The binder, an antibody Fv, covered an exposed strand of a DUF1795 domain-containing protein from Mycobacteroides, together with the neighbouring loops and helices. This surface mixed a small hydrophobic patch with an acidic helix on one side and basic residues on the other. All structures were computed, and every effect described here rests on a prediction of the interface rather than a measurement.

Target sequence: MRFDGAPPPGWSPISPYEAGEGGATAVWVRDAERYSERASTITVLERIVSATADLEQLAEDLVAVWRKGTTELTVTRSEHIAMGTYGMDVEYTTDGVQALLRKTYLSMAVPSTDGSYLLELVLDTPFYQHTITRTEFTSFVKSISVQP

Starting design: VH: QVQLVQSGAEVKKPGSSVKVSCKASGGSDDDYPISWVRQAPGQGLEWMGWIIVTLDMTNYAQKFQGRVIITADESSNTAYMELNSLKSEDTAVYYCAKFNYITYYTNDEKISIYKAIWGQGTMVTVSS VL: DIVLTQTPLSLPVSLGDQASISCRSSQSLLYYSGNVQLHWYLQKPGQSPKLLIYKASNLASGVPDRFSGSGSGTDFTLKISRVEAEDLGVYFCSQDLFQHPPTFGAGTKLELK

Predicted structure:
Amino acid sequence: MRFDGAPPPGWSPISPYEAGEGGATAVWVRDAERYSERASTITVLERIVSATADLEQLAEDLVAVWRKGTTELTVTRSEHIAMGTYGMDVEYTTDGVQALLRKTYLSMAVPSTDGSYLLELVLDTPFYQHTITRTEFTSFVKSISVQP
Amino acid sequence: QVQLVQSGAEVKKPGSSVKVSCKASGGSDDDYPISWVRQAPGQGLEWMGWIIVTLDMTNYAQKFQGRVIITADESSNTAYMELNSLKSEDTAVYYCAKFNYITYYTNDEKISIYKAIWGQGTMVTVSS
Amino acid sequence: DIVLTQTPLSLPVSLGDQASISCRSSQSLLYYSGNVQLHWYLQKPGQSPKLLIYKASNLASGVPDRFSGSGSGTDFTLKISRVEAEDLGVYFCSQDLFQHPPTFGAGTKLELK
């Protein structure tokens, strides 16, 4: 299984390895911010998890990883949105100065023979522009389909 | 405080379709998930499906797959449920509802809040 | 789908009585995190359901403390310490165990003798 989809115009793919997201399936950067000190990114990670995987626990595991690289971190939203879909928003700072948002969806497909297909979808964006970038991220999420 | 206001009662003939609306007001939700639940006279509640309005994602209960279409208009904060090929056993009150389980974290605490907000219900009567 | 079985289906009472309503789930509603995904609603005639108790034992905002909920895993109980006239109606348990379709019990009608 693999995802298919792309962000709206104004986002360009970059190497996950060069983005520091070497485990990710895909990463995009927002073109207008490419030369800024902290550009917005969209990251997709695909993996197979246990058919009984707990989306809330998977979200907590992400927070634990993310907390290691931040000065302050607050989970401002964490919820089962609907069956198989989990949403989590995380506000954090780096070096105690720049406020950032990670808007996250975890989406799990119905199990197949060897487990469940999981999509992790993350917008990472400076907080001052999140109103614009979260709309663009929502458009990306709407474009996604999963191919066998 | 979010409120869900539904369209008025309808009387339908077998074989026809009905489309019930559900308008949200009074607050906003990041993803605006809406469920549809029905209740036949003297019966229990039966979940039909949901939509996440901002993501245009839907899921239908297996019993209704192929007969129910759930849609939304994000600009008007309105969700719709259309049930096709109506039968007399589809006579019921149809509710829209919003179920939110929200977890808020601090460094020392995990706090969970559950909200359940229901529309007023729409009676749909199917008779020949 | 997860089946919720309520007993009794009808519970005649006098005002001031204690009342107890049971809900049994076809599988555990206990999550890894310790959360219990069982909720209770009251539906009065001609009205939509109103949340009373969430996660088995937590009172919803504005609900009087004569209501209480208990249980874990598969067996759950709603209790009313002293029934008042405003408590009459149909009580539903519901589950929203994640990755499962939500389901509801058949209801228990609390009514005057």

Numbering runs sequentially along each chain. Binder residues are marked heavy-chain or light-chain, and unmarked residues are the target's. Each mutant was compared with the parent sequence, meaning the best design up to that point.

The first mutant carried heavy-chain Y101K, in CDR-H3, where the tyrosine only grazed E56, S78, E79 and H80. Predicted binding was greatly diminished. The mutant could not be placed reliably on the target, and the tyrosine's faint contacts did not explain why.

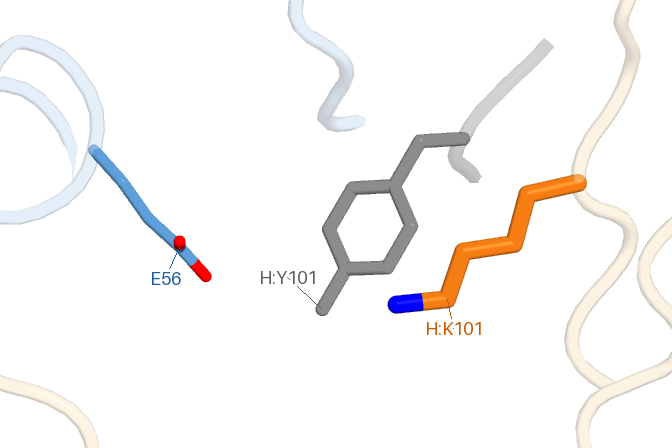
Heavy-chain Y101K laid onto the parent's pose near E56, with the old side chain gray, the new one orange and target residues blue. Each close-up shows one of several predicted models, with close polar atoms joined by dashes; the description keeps to bonds found in a majority of the models.

Light-chain F98G removed a CDR-L3 ring that rested on H80. The predicted effect on binding was strongly positive, and the edit was kept. The glycine formed a backbone hydrogen bond with G84. Heavy-chain Y101 gained one with H80, and heavy-chain N100 and I102 settled against E79, although heavy-chain N107 lost its bond to R67. Clearing the ring from H80 may have let CDR-H3 pair more closely with the strand.

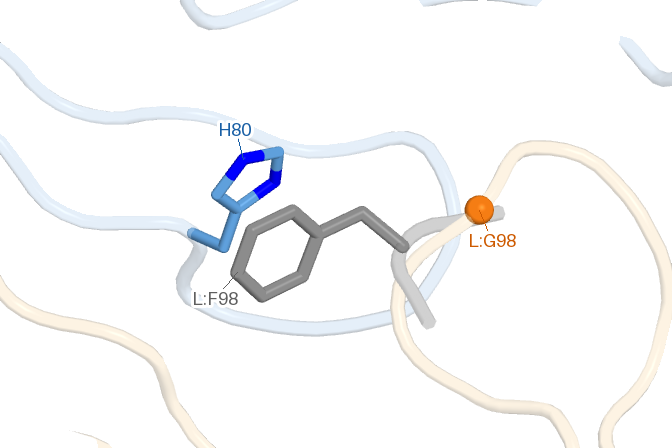
Light-chain F98G beside H80.

Heavy-chain P33A replaced a CDR-H1 proline lying on I81, and light-chain Q99R a CDR-L3 glutamine lying on M108 and P111. Swapping in the pair gave a stronger predicted binder, and both were carried forward. The alanine only brushed I81 and A82. The arginine kept the glutamine's contacts, added T52 and hydrogen-bonded to the A51 backbone. Its reach may have helped, but neither edit was tested alone.

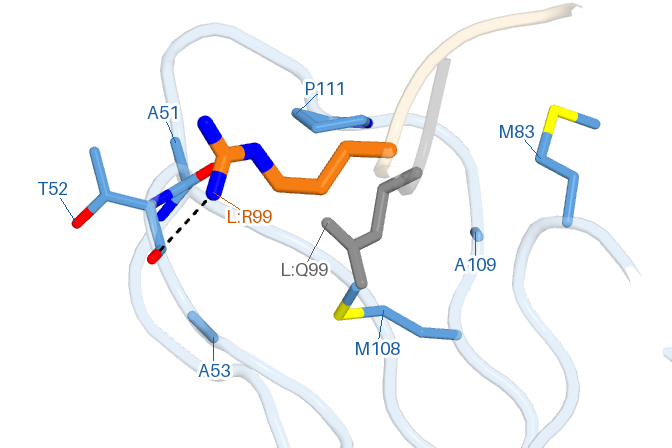
Light-chain Q99R among A51, T52, M108 and P111.

Heavy-chain D31K came with heavy-chain I102F. The CDR-H1 aspartate had formed a salt bridge with R77 and a hydrogen bond with Y105, while the isoleucine lay against E79. This mutant performed far worse than the parent sequence in prediction. The phenylalanine still met E79, but the lysine put a positive charge beside R77 and K103. Repulsion was a plausible cause, though the edits were not separated.

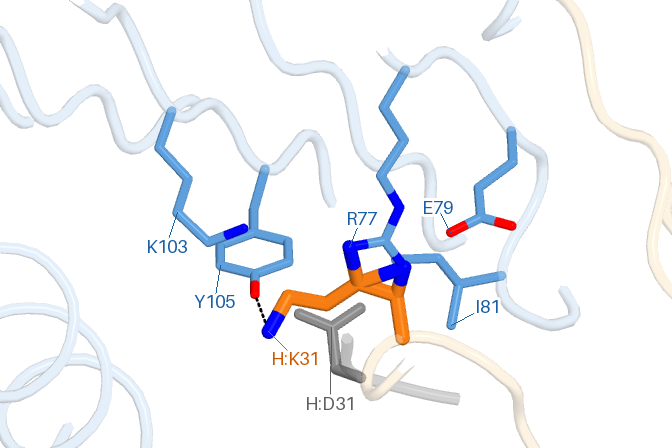
Heavy-chain D31K near R77, K103 and Y105.

The next mutant combined heavy-chain D56K, at a CDR-H2 residue hardly reaching K142, with heavy-chain N100T, at an asparagine hydrogen-bonded to E79. It was dropped, with much weaker predicted binding. No dependable pose emerged, so either the positive charge near K142 or the loss of the asparagine's amide could have been responsible.

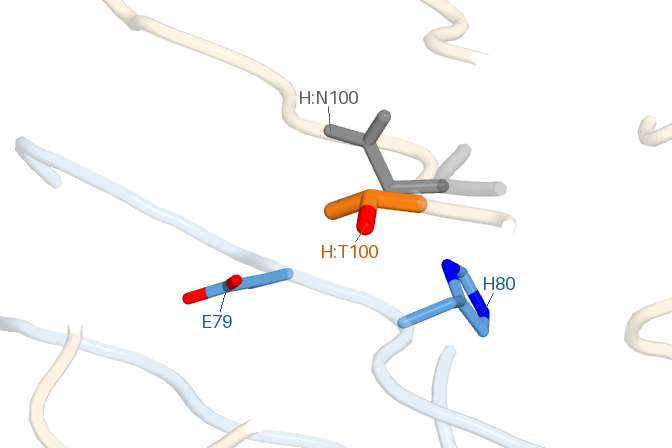
Heavy-chain N100T with E79 and H80.

Heavy-chain D30S and light-chain R99I were examined together. The aspartate had salt bridges with R77, K103 and R134 but also sat near D89; the arginine bonded to A51 and lay on T52, M108 and P111. Predicted binding was essentially unaffected, and the parent sequence stayed. The serine made no lasting contact, while the isoleucine met L55, M108 and P111, and heavy-chain W50 and N59 reached M83. New nonpolar contacts may have offset the lost polar ones.

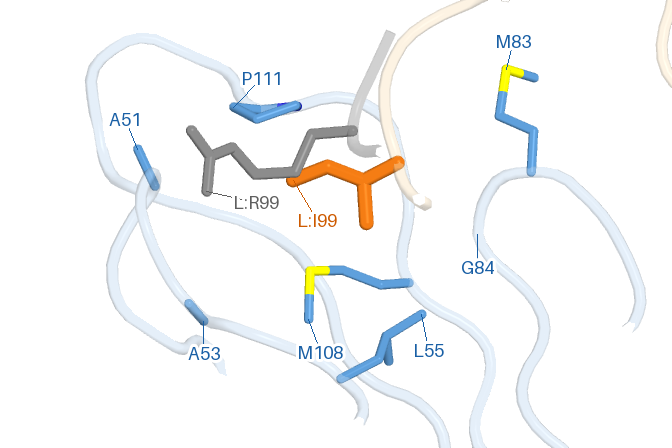
Light-chain R99I among A51, L55, M108 and P111.

Heavy-chain L55D put a charge where a CDR-H2 leucine nestled against Y105 and V141. Its effect on modelled binding was strongly negative. The aspartate retained only V141, and heavy-chain I52 came away from A82. This hydrophobic spot probably could not repay the cost of stripping water from a carboxylate.

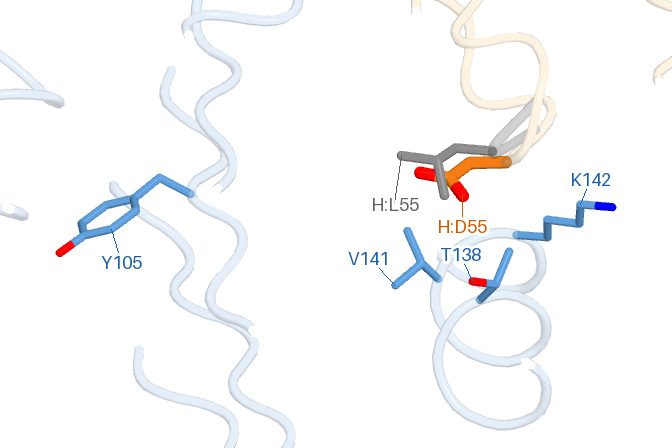
Heavy-chain L55D near Y105, T138, V141 and K142.

Light-chain L97F enlarged a CDR-L3 residue in contact with A82. The swap left a weaker predicted binder. The ring lay on T52 instead, and despite new heavy-chain contacts with M83, heavy-chain L55 left Y105 and hydrogen bonds to E60 and A51 disappeared. The ring seemed to fit only by unsettling other parts of the interface.

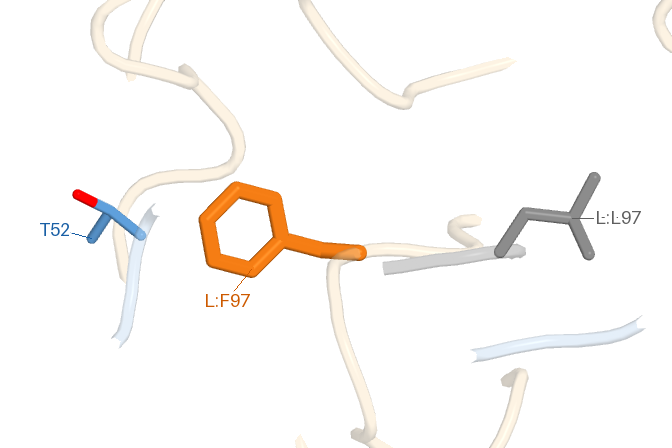
Light-chain L97F near T52, with the old binder laid onto the new pose.

Heavy-chain F99M changed a CDR-H3 residue that scarcely met I81. The mutant was predicted to perform on par with the parent sequence and was not adopted. Methionine was similarly remote from H80 and I81, suggesting that one sizeable hydrophobic side chain could stand in for another here.

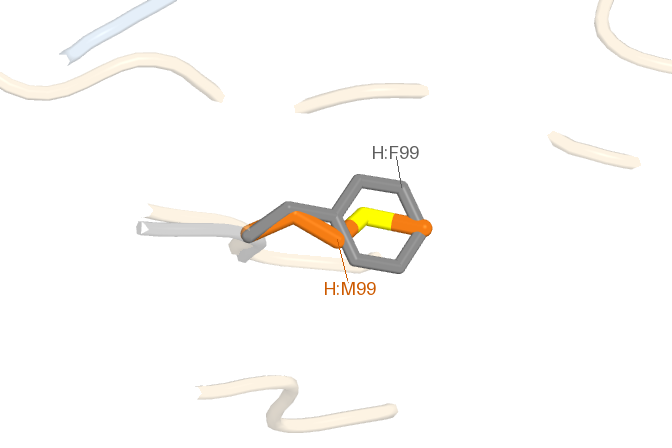
Heavy-chain F99M, with no target residue close enough to be drawn.

Light-chain Y32F took the hydroxyl from a CDR-L1 tyrosine lying on D54 and Q57, while light-chain G98R replaced a glycine that by now only skimmed M83 and G84. With weaker predicted binding, the pair was set aside. The phenylalanine made little contact, the arginine lay on H80 with a backbone bond to G84, and light-chain L97 lost A82. Renewed bulk against H80 may have hurt, though the lost hydroxyl could also have contributed.

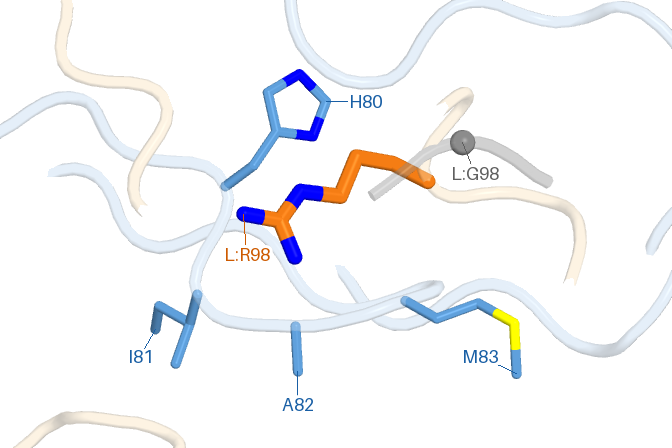
Light-chain G98R beside H80, I81, A82 and M83.

Heavy-chain I52A shortened a CDR-H2 side chain spanning I81, A82 and T85, and light-chain G98Y replaced that same lightly engaged glycine. Computed binding was diminished. The alanine reached only I81, the tyrosine lay on H80, and the pose shifted. Heavy-chain K98 gained a salt bridge with E79, but CDR-H3 lost hydrogen bonds to E79 and H80. Reduced hydrophobic cover and crowding at H80 were both plausible causes.

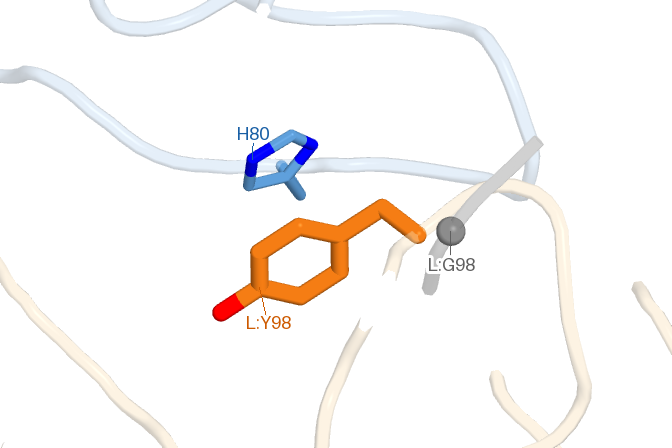
Light-chain G98Y beside H80.

Light-chain L97Q made the residue against A82 polar. The predicted effect was negative. Glutamine found no consistent partner, and small gains elsewhere did not compensate. Taken with the phenylalanine mutant, this suggested that both the size and the nonpolar character of leucine suited the position.

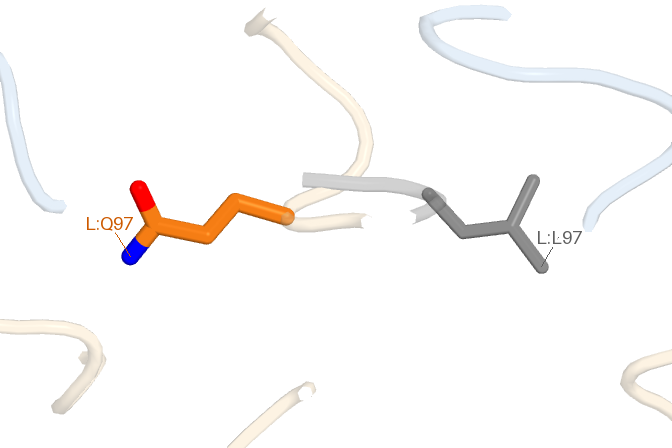
Light-chain L97Q, with the old binder laid onto the new pose and no target residue close enough to be drawn.

Heavy-chain A33S added a hydroxyl at the fringe of I81 and A82, while light-chain R99G removed the side chain touching A51, T52, M108 and P111. Swapping these in weakened predicted binding. The serine bonded to the I81 backbone, but the glycine merely skirted M108 through P111, and CDR-L3 lost contacts with A82 and M83. Lost packing or a looser loop may have outweighed the new bond, though the serine's share was unknown.

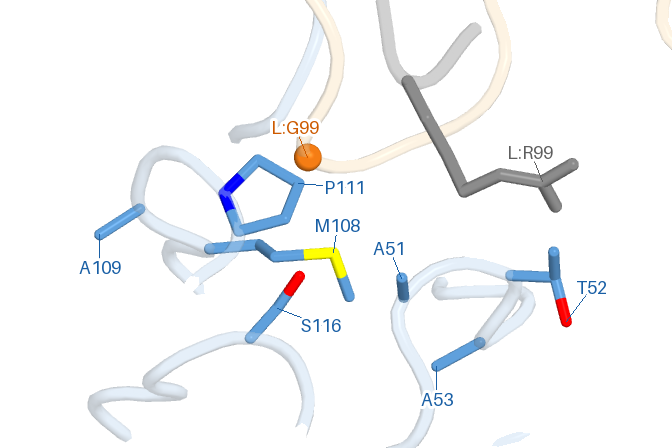
Light-chain R99G near A51, T52, M108 and P111.

Light-chain Y32F, at the tyrosine on D54 and Q57, was next paired with light-chain R99E, reversing the charge beside A51, M108 and P111. In prediction this mutant ran level with the parent sequence, which was retained. The phenylalanine's backbone bonded to D54, and the glutamate still lay on M108 and P111. As with isoleucine, this hinted that covering those two residues mattered more than charge.

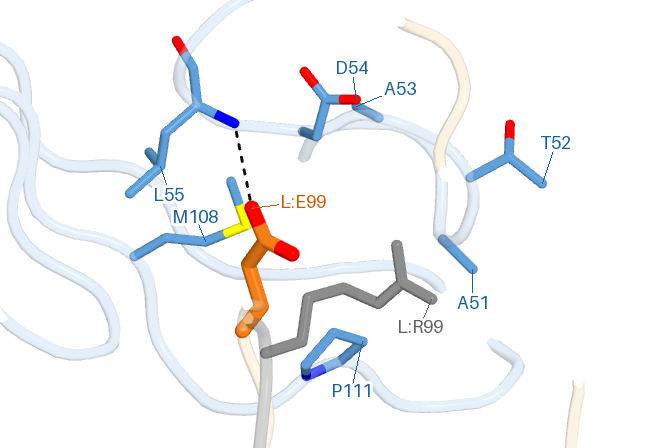
Light-chain R99E among A51, T52, M108 and P111.

Light-chain Y31T replaced a CDR-L1 tyrosine that had only a glancing contact with D54. The mutant was rejected, its predicted binding far weaker. Threonine gained a hydrogen bond to D54, yet heavy-chain N100 lost its bond to E79, heavy-chain I102 left that residue, and light-chain L97 left A82. The local contacts did not explain the loss; the ring may have supported the surrounding loops.

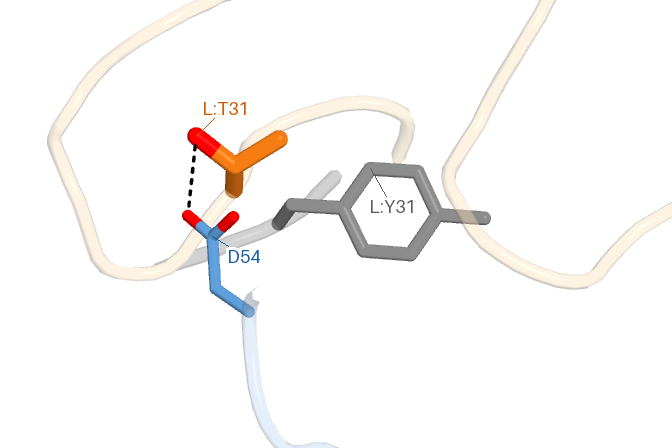
Light-chain Y31T beside D54.

Heavy-chain D31G was examined alone, removing the carboxylate that engaged R77 and Y105. Predicted binding was diminished. Only the backbone bond to R77 survived, and heavy-chain D30 no longer lay against that arginine. The acidic side chain therefore appeared useful in its own right, in keeping with the lysine mutant.

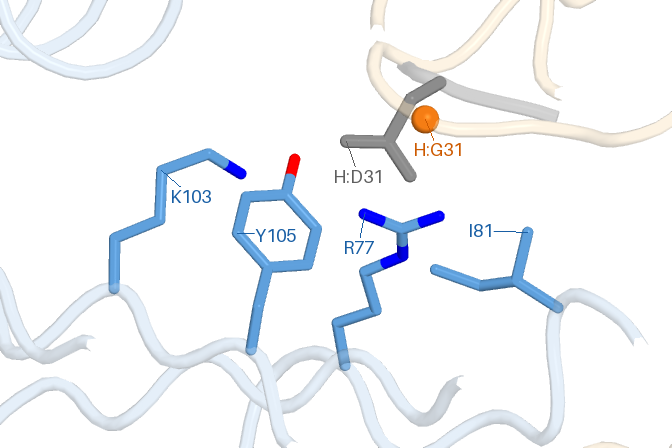
Heavy-chain D31G near R77, I81, K103 and Y105.

Light-chain Y32Q replaced the tyrosine on D54 and Q57, and light-chain G98F restored the original ring where glycine skimmed M83 and G84. The effect on predicted binding was positive, and both edits were kept. Glutamine hydrogen-bonded to S50 and T52 and lay against A53. The phenylalanine now rested on G84, M108, A109 and V110 instead of H80. CDR-H3 gave up polar contacts with E56 and E60. The glutamine may have seated the light chain so that the ring found a better site, but only the pair was tested.

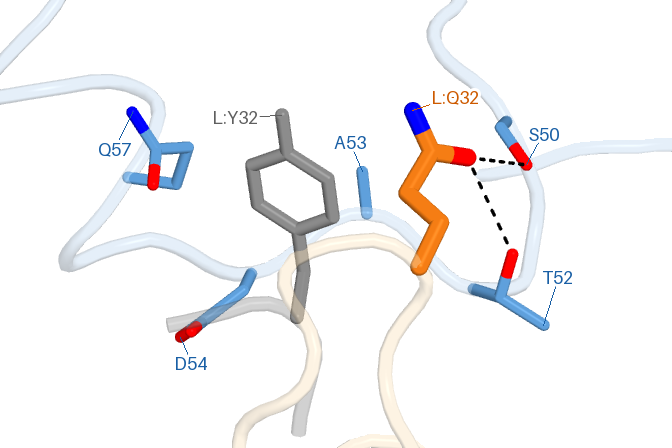
Light-chain Y32Q among S50, T52, A53, D54 and Q57.

This mutant was the best overall, with a confidently modelled interface and far better predicted binding than the start. Its net changes were heavy-chain P33A and light-chain Y32Q and Q99R.

Final design: VH: QVQLVQSGAEVKKPGSSVKVSCKASGGSDDDYAISWVRQAPGQGLEWMGWIIVTLDMTNYAQKFQGRVIITADESSNTAYMELNSLKSEDTAVYYCAKFNYITYYTNDEKISIYKAIWGQGTMVTVSS VL: DIVLTQTPLSLPVSLGDQASISCRSSQSLLYQSGNVQLHWYLQKPGQSPKLLIYKASNLASGVPDRFSGSGSGTDFTLKISRVEAEDLGVYFCSQDLFRHPPTFGAGTKLELK

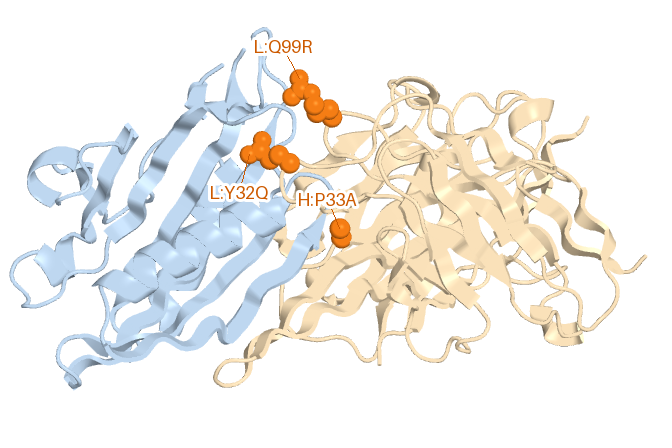
The final complex, with the target pale blue, the binder pale orange and side chains that differ from the start as orange spheres.

The predictions favored a binder that followed the strand from R77 to M83, with backbone bonds from heavy-chain T103 and Y101 to S78 and H80, and heavy-chain N100 bonded to E79. They favored an acid at heavy-chain position 31, facing R77 and Y105, and leucine at heavy-chain position 55, against Y105 and V141. Heavy-chain W50 and I52 supplied hydrophobic cover around I81 and A82. On the other flank, the best model had light-chain Q32 bonding to S50 and T52, light-chain F98 lying on M108 through V110, and heavy-chain K110 and light-chain K55 pairing with E60 and E56. Light-chain position 99 appeared to accept varied side chains, though the mutant with glycine there fared worse.

The predictions argued against positive charge beside R77, a carboxylate at the V141 patch and, less certainly, a bulky light-chain residue 98 pressed on H80. They also favored keeping heavy-chain Y101 and light-chain Y31 and L97, whose modest side-chain contacts understated the computed cost of replacing them.